Client: The target is a MoaD/ThiS family protein from Tissierellia, with this sequence: MIIKISKVFLYNSDLKGVIELEIKDNTTVNDVIKLLSLDNTDYAMFFINDKIAGKSDMLKNEDTLTILPICDGG

The starting antibody Fv, numbered sequentially along each chain, is: VH: EVQLVESGGGLVKPGGSLKLSCAASGFDFDYFKMSWVRQSPEKRLEWVATIGQSGRKKYYPDSVKGRFTISRDNAKNTLYLQMSSLRSDDTAIYYCTRNHIGSNRFKYWGQGTILTVSS VL: DIVVTQSPKFMSTSAGDRVSITCKARQDIDDDLNWYQQKPGQSPKLLIYRASNRYTGVPDRFTGSGSGTDFTLTISSVQSEDVADYFCQQDYTKLVTFGAGTKLELK

The two are predicted to dock like this:
């Protein structure tokens, strides 16, 4: 799968903003967050193939996960 | 603690075959790409194989392509390297490595196992 | 294959000196260059990733710099424990390549 991560969540991270990862069956968005050690995702929006998603949603190896900051005006 | 322990090295004649193993512990093995890197007697490092998390995707340099096969058993947390048609220039220390997540750099290395190919 | 050319092959220096090791890629590899240290009788250890980022526990005297094709590892004040072989490595592609190595010795 492809993971696209806003630079906001990569502060002091050794990750690039676009990475490729293989996942096992029943992997969730939250499992990927933990695997990548992303600590500041309380203010994140998640998209699976350009559709809004939550942390408990399941991923497939053909999916693209996009992680963006919440843009609520403040 | 991440640990990688190689085994199966030895002395082999040219044209021979040998299978290396690497026992992995201290991490969720099936979330990481794994690789083999060898070091010649002249201390040169050469990457020789990478395998994807599921074991389906495999990558080799031209120097070993067609002679070496990387594989993994995720149920046993074990990485393998099957080597055939061995040549004297395959003589090296073979390291098991874990690719860092999302990259092809090698954060964790085993102690290595020695392959000697000699007449 | 992306050839990376490392120099010098050997370096003999005094404790406290500043030293630099260079790595040149045949093509633009962005910042996808890593540096490894290998002390005698040990496996290689990651020092610097993505050109300039020190791995955890690496002393501040180790500095990586460069991007594109030209990269440098600098040791600002060489210590006795820095006696080792040093290797650059590109991971811009899946076909990983290493430099030939630099042996650092103290006089």
């Amino acid at each position: 799968m492809i993971i696209k991560i806003s630079k906001v969540f990569l502060y002091n991270s050794d990750l690039k903003g676009v990475i490729e990862l293989e996942i096992k069956d029943n992997t969730t968005v939250n499992d990927v967050i933990k695997l990548l050690s992303l600590d500041n995702t309380d203010y994140a929006m998640f998209f699976i193939n350009d559709k809004i998603a939550g942390k408990s949603d399941m991923l497939k190896n053909e999916d693209t996960l996009t992680i963006l900051p919440i843009c609520d005006g403040g | 603690e991440v640990q990688l322990v190689e085994s199966g090295g030895g002395l082999v004649k040219p044209g021979g075959s040998l299978k290396l193993s690497c026992a992995a512990s201290g991490f969720d093995f099936d979330y990481f790409k794994m690789s083999w890197v060898r070091q010649s007697p002249e201390k040169r490092l050469e990457w020789v194989a990478t395998i994807g998390q599921s074991g389906r995707k495999k990558y080799y340099p031209d120097s070993v392509k067609g002679r070496f096969t990387i594989s993994r058993d995720n149920a046993k947390n074990t990485l393998y390297l099957q080597m055939s048609s061995l040549r004297s220039d395959d003589t090296a220390i073979y390291y098991c490595t874990r690719n860092h997540i999302g990259s092809n750099r090698f954060k964790y290395w085993g102690q290595g196992t020695i392959l000697t190919v000699s007449s | 294959d992306i050839v990376v050319t490392q120099s010098p092959k050997f370096m003999s220096t005094s404790a406290g000196d500043r030293v630099s090791i260079t790595c040149k890629a045949r093509q633009d590899i962005d910042d996808d260059l890593n540096w490894y240290q290998q002390k005698p009788g040990q496996s290689p250890k990651l020092l610097i990733y993505r050109a300039s980022n020190r791995y955890t526990g690496v002393p501040d005297r180790f500095t990586g710099s460069g991007s594109g094709t030209d990269f440098t590892l600098t040791i600002s004040s060489v210590q006795s424990e820095d006696v080792a072989d040093y290797f650059c490595q590109q991971d811009y592609t899946k076909l990983v390549t290493f430099g030939a190595g630099t042996k650092l010795e103290l006089k």

Consultant: Every structure and outcome here is a computed prediction, not an experimental result.

Client: Could heavy-chain I101L give the binder a tighter hold on the target?

Consultant: No, a looser hold is predicted. I101, in CDR-H3, rests against the target's hydrophobic L21, L35 and L36. Leucine is just as greasy but branches farther from the backbone. The variant has no reliable modelled position, so contacts can't explain the drop. The starting design remains the template, the design to beat.

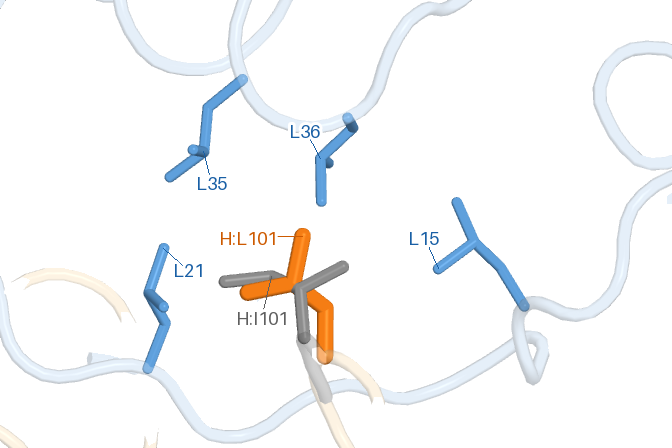
Heavy-chain I101L near target L21, L35 and L36, with the old side chain gray, the new one orange and target residues blue. Throughout, dashed lines are the polar contacts of just the one model drawn; a bond that most other predictions lack is treated as absent in the text.

Client: Is the variant combining heavy-chain Y31W, I101L and R105M predicted to bind more strongly?

Consultant: Yes, it appears to, and it becomes the template. In CDR-H1, tryptophan gives up tyrosine's hydrogen bond to target T27 but spreads over L21, I23, K24, T27 and L35. Heavy-chain L101 keeps only L35. M105 loses arginine's bonds to target D14, while heavy-chain K107 picks up a salt bridge there. The broader ring may offset the leucine, but this step isolates no single swap.

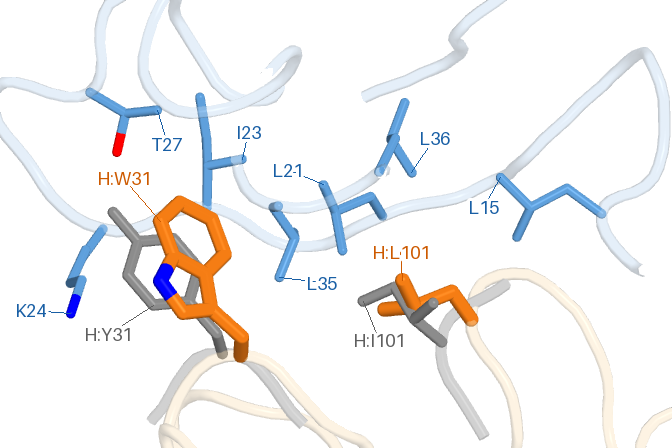
Heavy-chain Y31W and I101L with target L21, I23, K24, T27, L35 and L36.

Client: How would you rate heavy-chain Q53Y?

Consultant: Very harmful to predicted binding, most likely. Q53, in CDR-H2, lies against target E22 and hydrogen-bonds to it through its own backbone. A rigid ring may fit poorly where a slender polar chain sat, but the modelled complex is too uncertain to show that. Q53 stays.

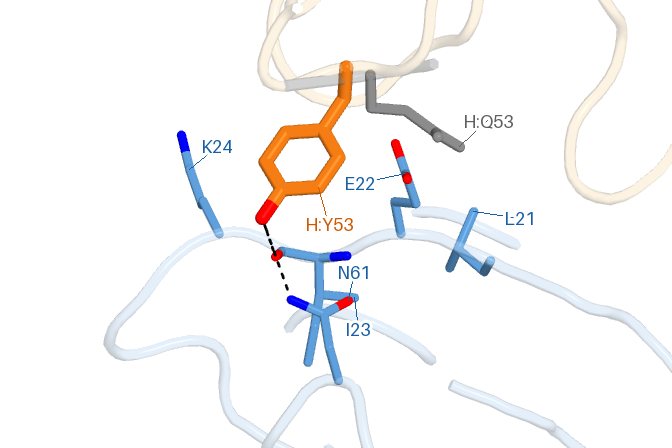
Heavy-chain Q53Y beside target L21, E22 and I23.

Client: Is heavy-chain Q53L a gain, a loss or neutral?

Consultant: A predicted loss, so the template stands. Leucine keeps the backbone bond to target E22 and adds contact with I23. However, heavy-chain S54 loses its hydrogen bonds to E22, and H100 its bond to the target's D14 backbone. The extra hydrophobic contact apparently doesn't pay for the polar ones.

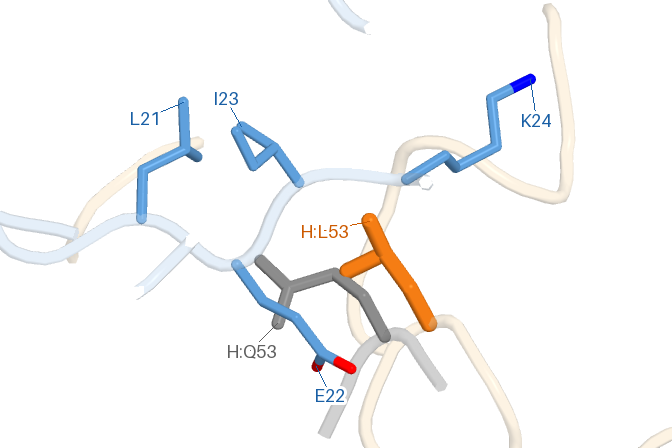
Heavy-chain Q53L beside target E22 and I23.

Client: Could heavy-chain D30F tighten the hold?

Consultant: Yes, the modelled hold is tighter, and this is the new template. The CDR-H1 aspartate forms a salt bridge with target K24; phenylalanine instead lies against both I23 and K24. Lysine's long hydrocarbon stem can support a ring, which may be worth more than an exposed charge pair. Heavy-chain Q53 also gains a hydrogen bond to the target's E22 backbone, and light-chain D91 one to K16.

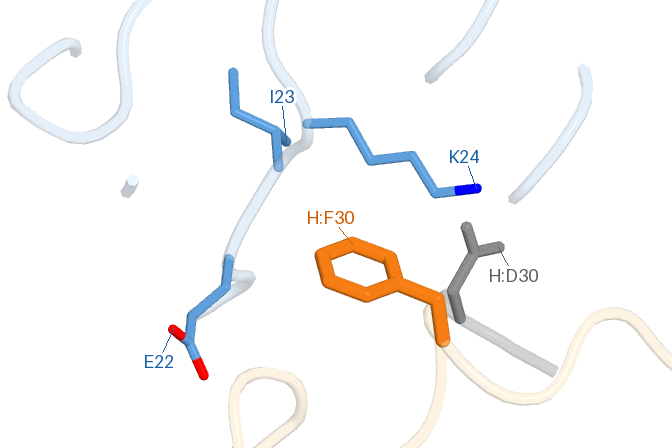
Heavy-chain D30F with target I23 and K24.

Client: Is the heavy-chain W31T variant predicted to bind more strongly?

Consultant: No, it appears to bind more weakly. Tryptophan covers target L21, I23, K24 and L35, whereas little threonine only grazes L21 and L35. Heavy-chain L101 also slips off L35, and D28 loses its salt bridge to target K24. This patch seems to need a broad side chain, so W31 stays.

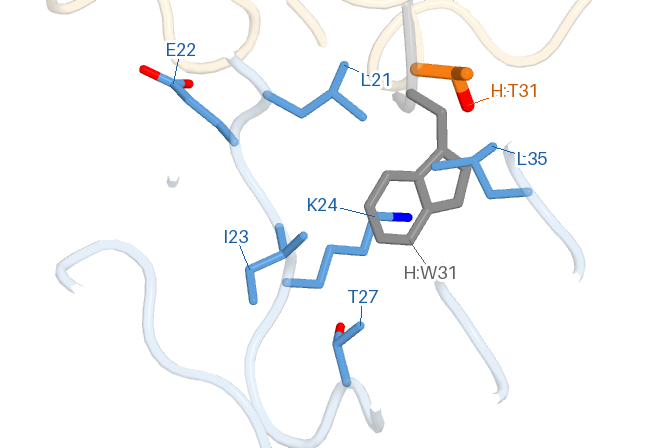
Heavy-chain W31T with target L21, I23, K24 and L35.

Client: How does heavy-chain S54Y rate?

Consultant: Neutral, most likely, for predicted binding. The CDR-H2 serine hydrogen-bonds to target E22. Tyrosine instead leans on E22 and I23 and bonds to the I23 backbone, while heavy-chain D28 loses its salt bridge to target K24. It looks like an even trade, and the template is unchanged.

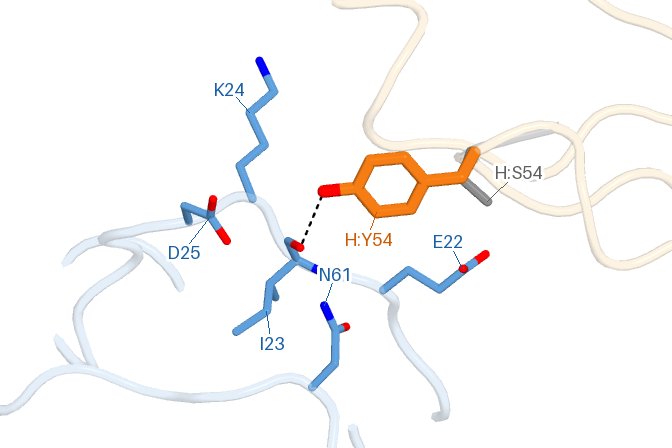
Heavy-chain S54Y near target E22, I23 and K24.

Client: What label fits heavy-chain Q53I together with light-chain Y49F and R50Y?

Consultant: A large predicted loss, and none carries forward. Isoleucine touches target E22 and I23 but lacks glutamine's side-chain bond to the E22 backbone. Light-chain F49 still meets target D14, while Y50, in CDR-L2, trades arginine's bond to the S13 backbone for contact with K16. Heavy-chain F30 and W31 also lose some hydrophobic contact. Removing backbone-binding groups is a plausible cause, though the blame can't be divided.

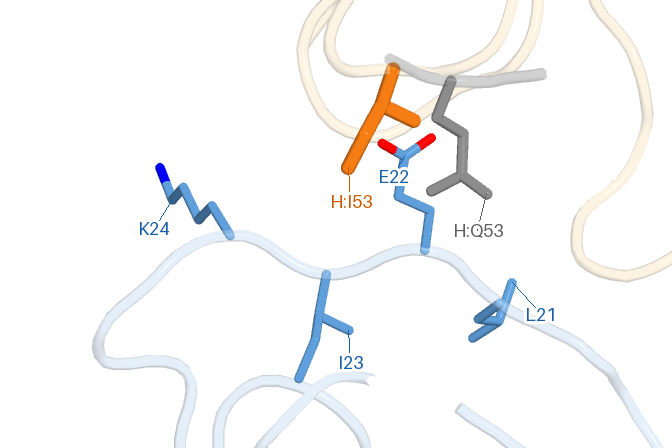
Heavy-chain Q53I beside target E22 and I23.

Client: Could heavy-chain S54Y paired with light-chain Y49S give a tighter hold?

Consultant: Yes, a tighter hold is predicted, and the pair enters the template. Heavy-chain Y54 again replaces serine's bonds to target E22 with ring contact and a bond to the I23 backbone. Light-chain position 49, in the framework, touches target D14 with either side chain. Since S54Y alone is neutral, the gain points to Y49S or to the combination. A small polar group may suit the aspartate better, but the contacts don't show why.

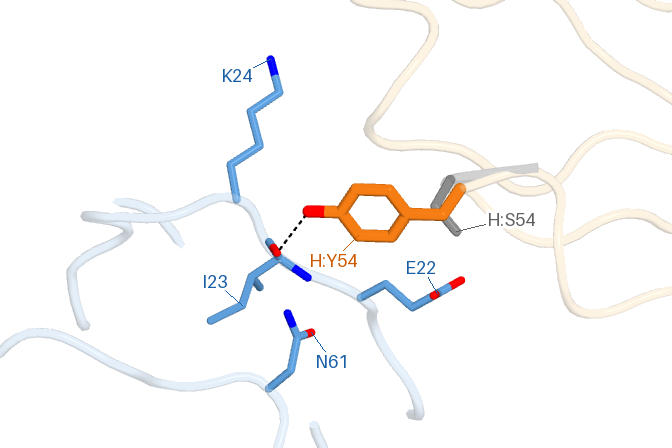
Heavy-chain S54Y with target E22 and I23.

Client: Is a variant with heavy-chain W31F, Q53Y and Y54S predicted to bind more strongly?

Consultant: No, it appears to bind far more weakly, so the template holds. The smaller F31 keeps target I23, K24 and L35 but misses L21 and T27. Heavy-chain Y53 loses glutamine's bonds to target E22 and bonds to the E20 backbone instead, while S54 trades the I23 bond for one to E22. Q53Y is a likely contributor, given its earlier showing alone.

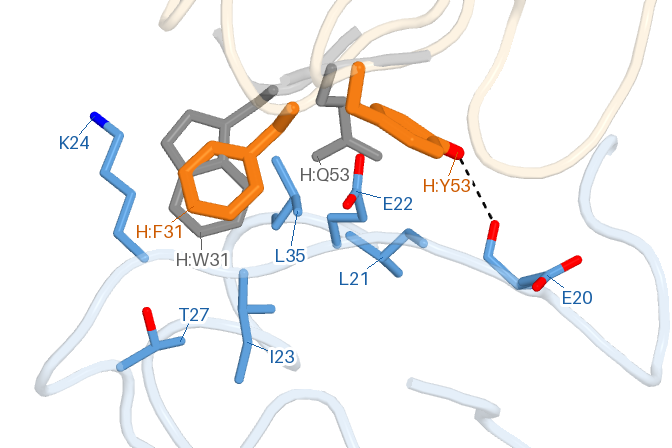
Heavy-chain W31F and Q53Y with target E20, L21, E22, I23, K24, T27 and L35.

Client: How would you rate heavy-chain L101I with G102I?

Consultant: Very harmful, the predictions suggest, and neither is kept. Heavy-chain I101 adds target L21 to leucine's L35 and L36. G102 only skims the target around K16 to E20, whereas isoleucine presses on L15, K16 and I19. More contact thus accompanies a worse result. Glycine permits backbone shapes that branched residues resist, so CDR-H3 may be strained, though that is inference.

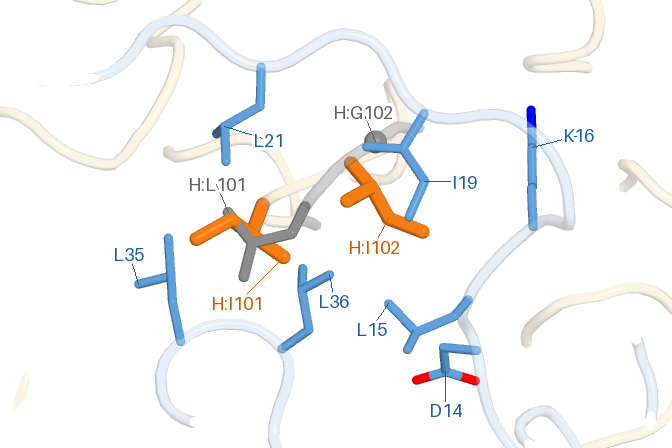
Heavy-chain L101I and G102I with target L15, K16, I19, L21, L35 and L36.

Client: Gain, loss or neutral for light-chain K94E?

Consultant: Neutral, as modelled. The CDR-L3 lysine forms a salt bridge with target E20, and glutamate finds no lasting partner. That even a charge reversal makes little difference suggests this pair contributes little, perhaps because water competes for it. The template keeps K94.

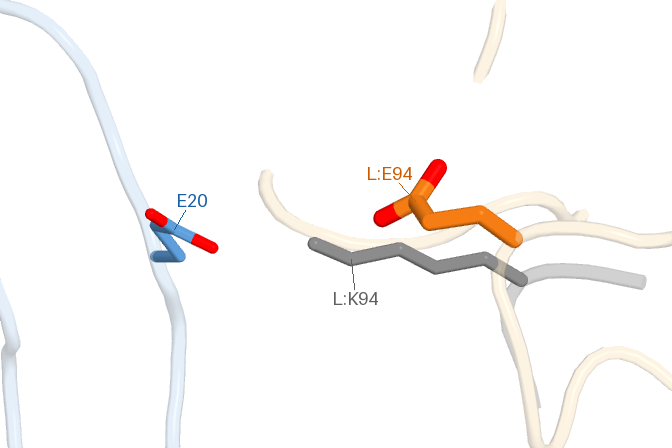
Light-chain K94E and target E20.

Client: Could heavy-chain F30Y and L101T, plus light-chain Y92F, tighten the hold?

Consultant: No, the predicted hold is much looser, and all are dropped. Heavy-chain Y30 only brushes target K24, where phenylalanine covers I23 and K24. The shorter, more polar T101 keeps target L35 but loses L36. Light-chain position 92 loses a faint contact with target K16. Heavy-chain W31 also shifts off I23 and K24, so the hydrophobic cluster seems disturbed, though no one swap can be singled out.

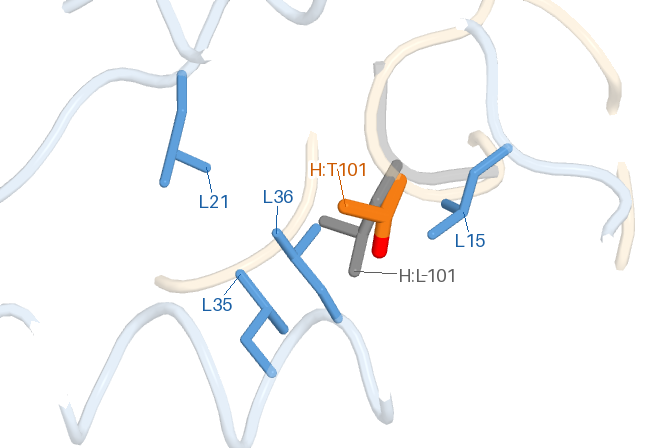
Heavy-chain L101T near target L21, L35 and L36.

Client: Is the heavy-chain G102F and S103T variant predicted to bind more strongly?

Consultant: No, it appears far weaker, leaving the template as it is. Where glycine makes only glancing contact, F102 reaches target L15, I19, L21 and L36, and heavy-chain L101 loses L36. T103 touches target K16 just as serine does. The ring may crowd its neighbor or distort the loop, but glycine is never replaced alone, so that remains tentative.

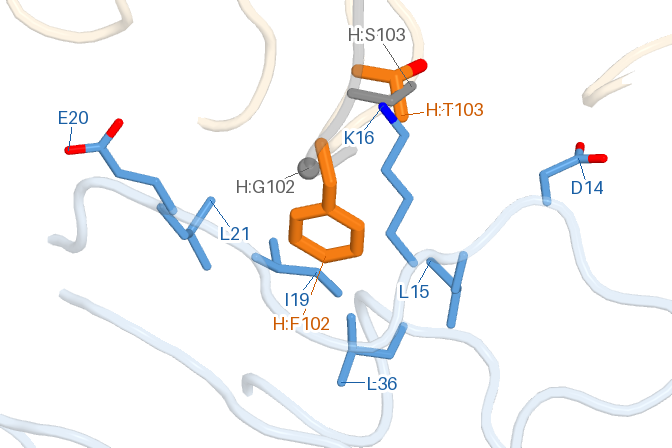
Heavy-chain G102F and S103T with target L15, K16, I19, L21 and L36.

Client: How does heavy-chain S103K rate?

Consultant: Harmful to predicted binding, most likely. Both side chains touch target K16, but with lysine present, light-chain D91 loses its salt bridge and backbone hydrogen bond to K16. A long, positive side chain beside the target's own lysine plausibly disrupts that pairing. S103 stays.

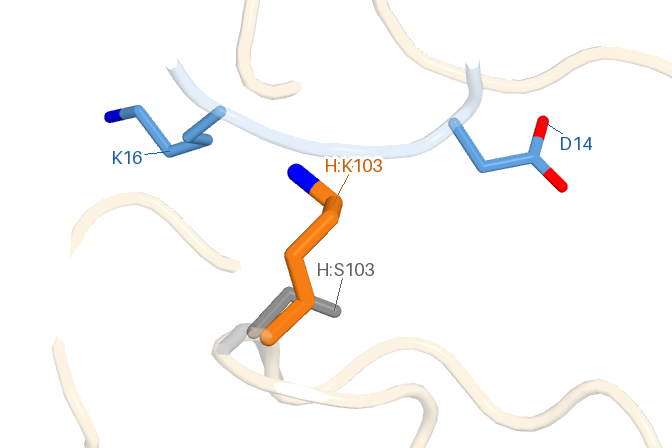
Heavy-chain S103K near target D14 and K16.

Client: How would you label heavy-chain S103F with light-chain N53D?

Consultant: A large loss in the predictions, so neither is adopted. Heavy-chain F103 extends from target K16 onto D14 and L15, while heavy-chain H100 loses L15 and M105 loses D14. In CDR-L2, light-chain N53 hydrogen-bonds to the target's S13 backbone, which aspartate hardly reaches. Crowding, the lost bond or a negative charge near target D14 could each contribute.

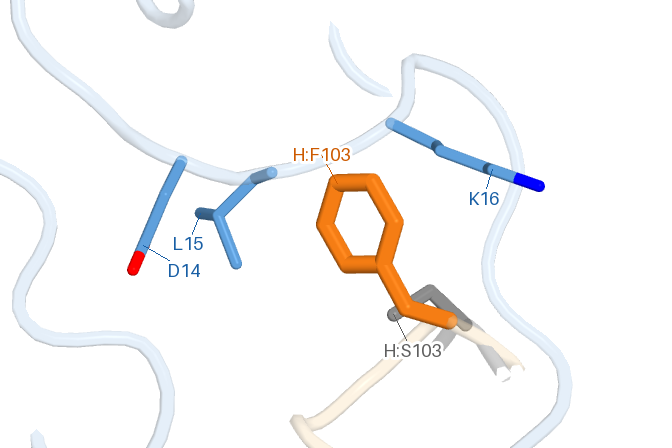
Heavy-chain S103F with target D14, L15 and K16.

Client: Which design comes out best overall?

Consultant: The one carrying heavy-chain D30F, Y31W, S54Y, I101L and R105M with light-chain Y49S. Its predicted binding is far better than the starting design's, with moderate confidence in the modelled interface.

Its sequence is: VH: EVQLVESGGGLVKPGGSLKLSCAASGFDFFWFKMSWVRQSPEKRLEWVATIGQYGRKKYYPDSVKGRFTISRDNAKNTLYLQMSSLRSDDTAIYYCTRNHLGSNMFKYWGQGTILTVSS VL: DIVVTQSPKFMSTSAGDRVSITCKARQDIDDDLNWYQQKPGQSPKLLISRASNRYTGVPDRFTGSGSGTDFTLTISSVQSEDVADYFCQQDYTKLVTFGAGTKLELK

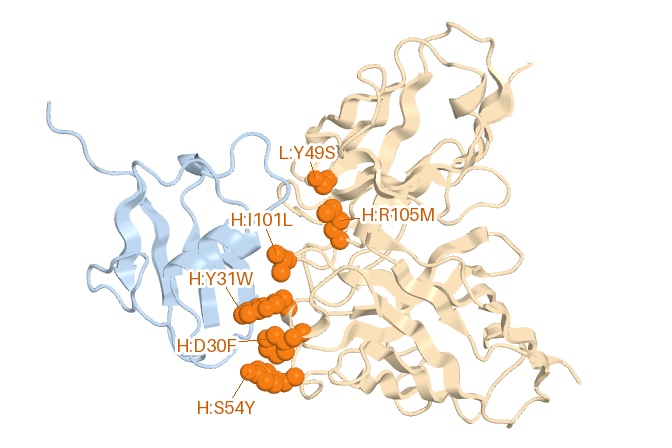
The whole final complex, with the target pale blue, the binder pale orange and side chains that differ from the start as orange spheres.

Client: What does this target want from a binder?

Consultant: The predictions favor broad hydrophobic cover of target L21, I23, K24, L35 and L36, supplied by heavy-chain F30, W31 and L101. Position 31 seems to need a large ring, while leucine at 101 succeeds only alongside other swaps. Beside that patch, they favor heavy-chain Q53 hydrogen-bonding to target E22, with serine or tyrosine at 54.

Around target S13 to K16, they favor mostly polar partners: heavy-chain H100 and K107 at D14, a small light-chain S49 nearby, light-chain R50 and N53 bonding to the backbone, and light-chain D32 and D91 pairing with K16. The salt bridges from heavy-chain D30 and light-chain K94 appear dispensable.

They argue against hydrophobic or aromatic replacements at heavy-chain 53, a small residue at heavy-chain 31 and lysine at heavy-chain 103. More tentatively, they favor keeping heavy-chain G102 and S103 small, since bulk there adds contacts yet comes with weaker predicted binding.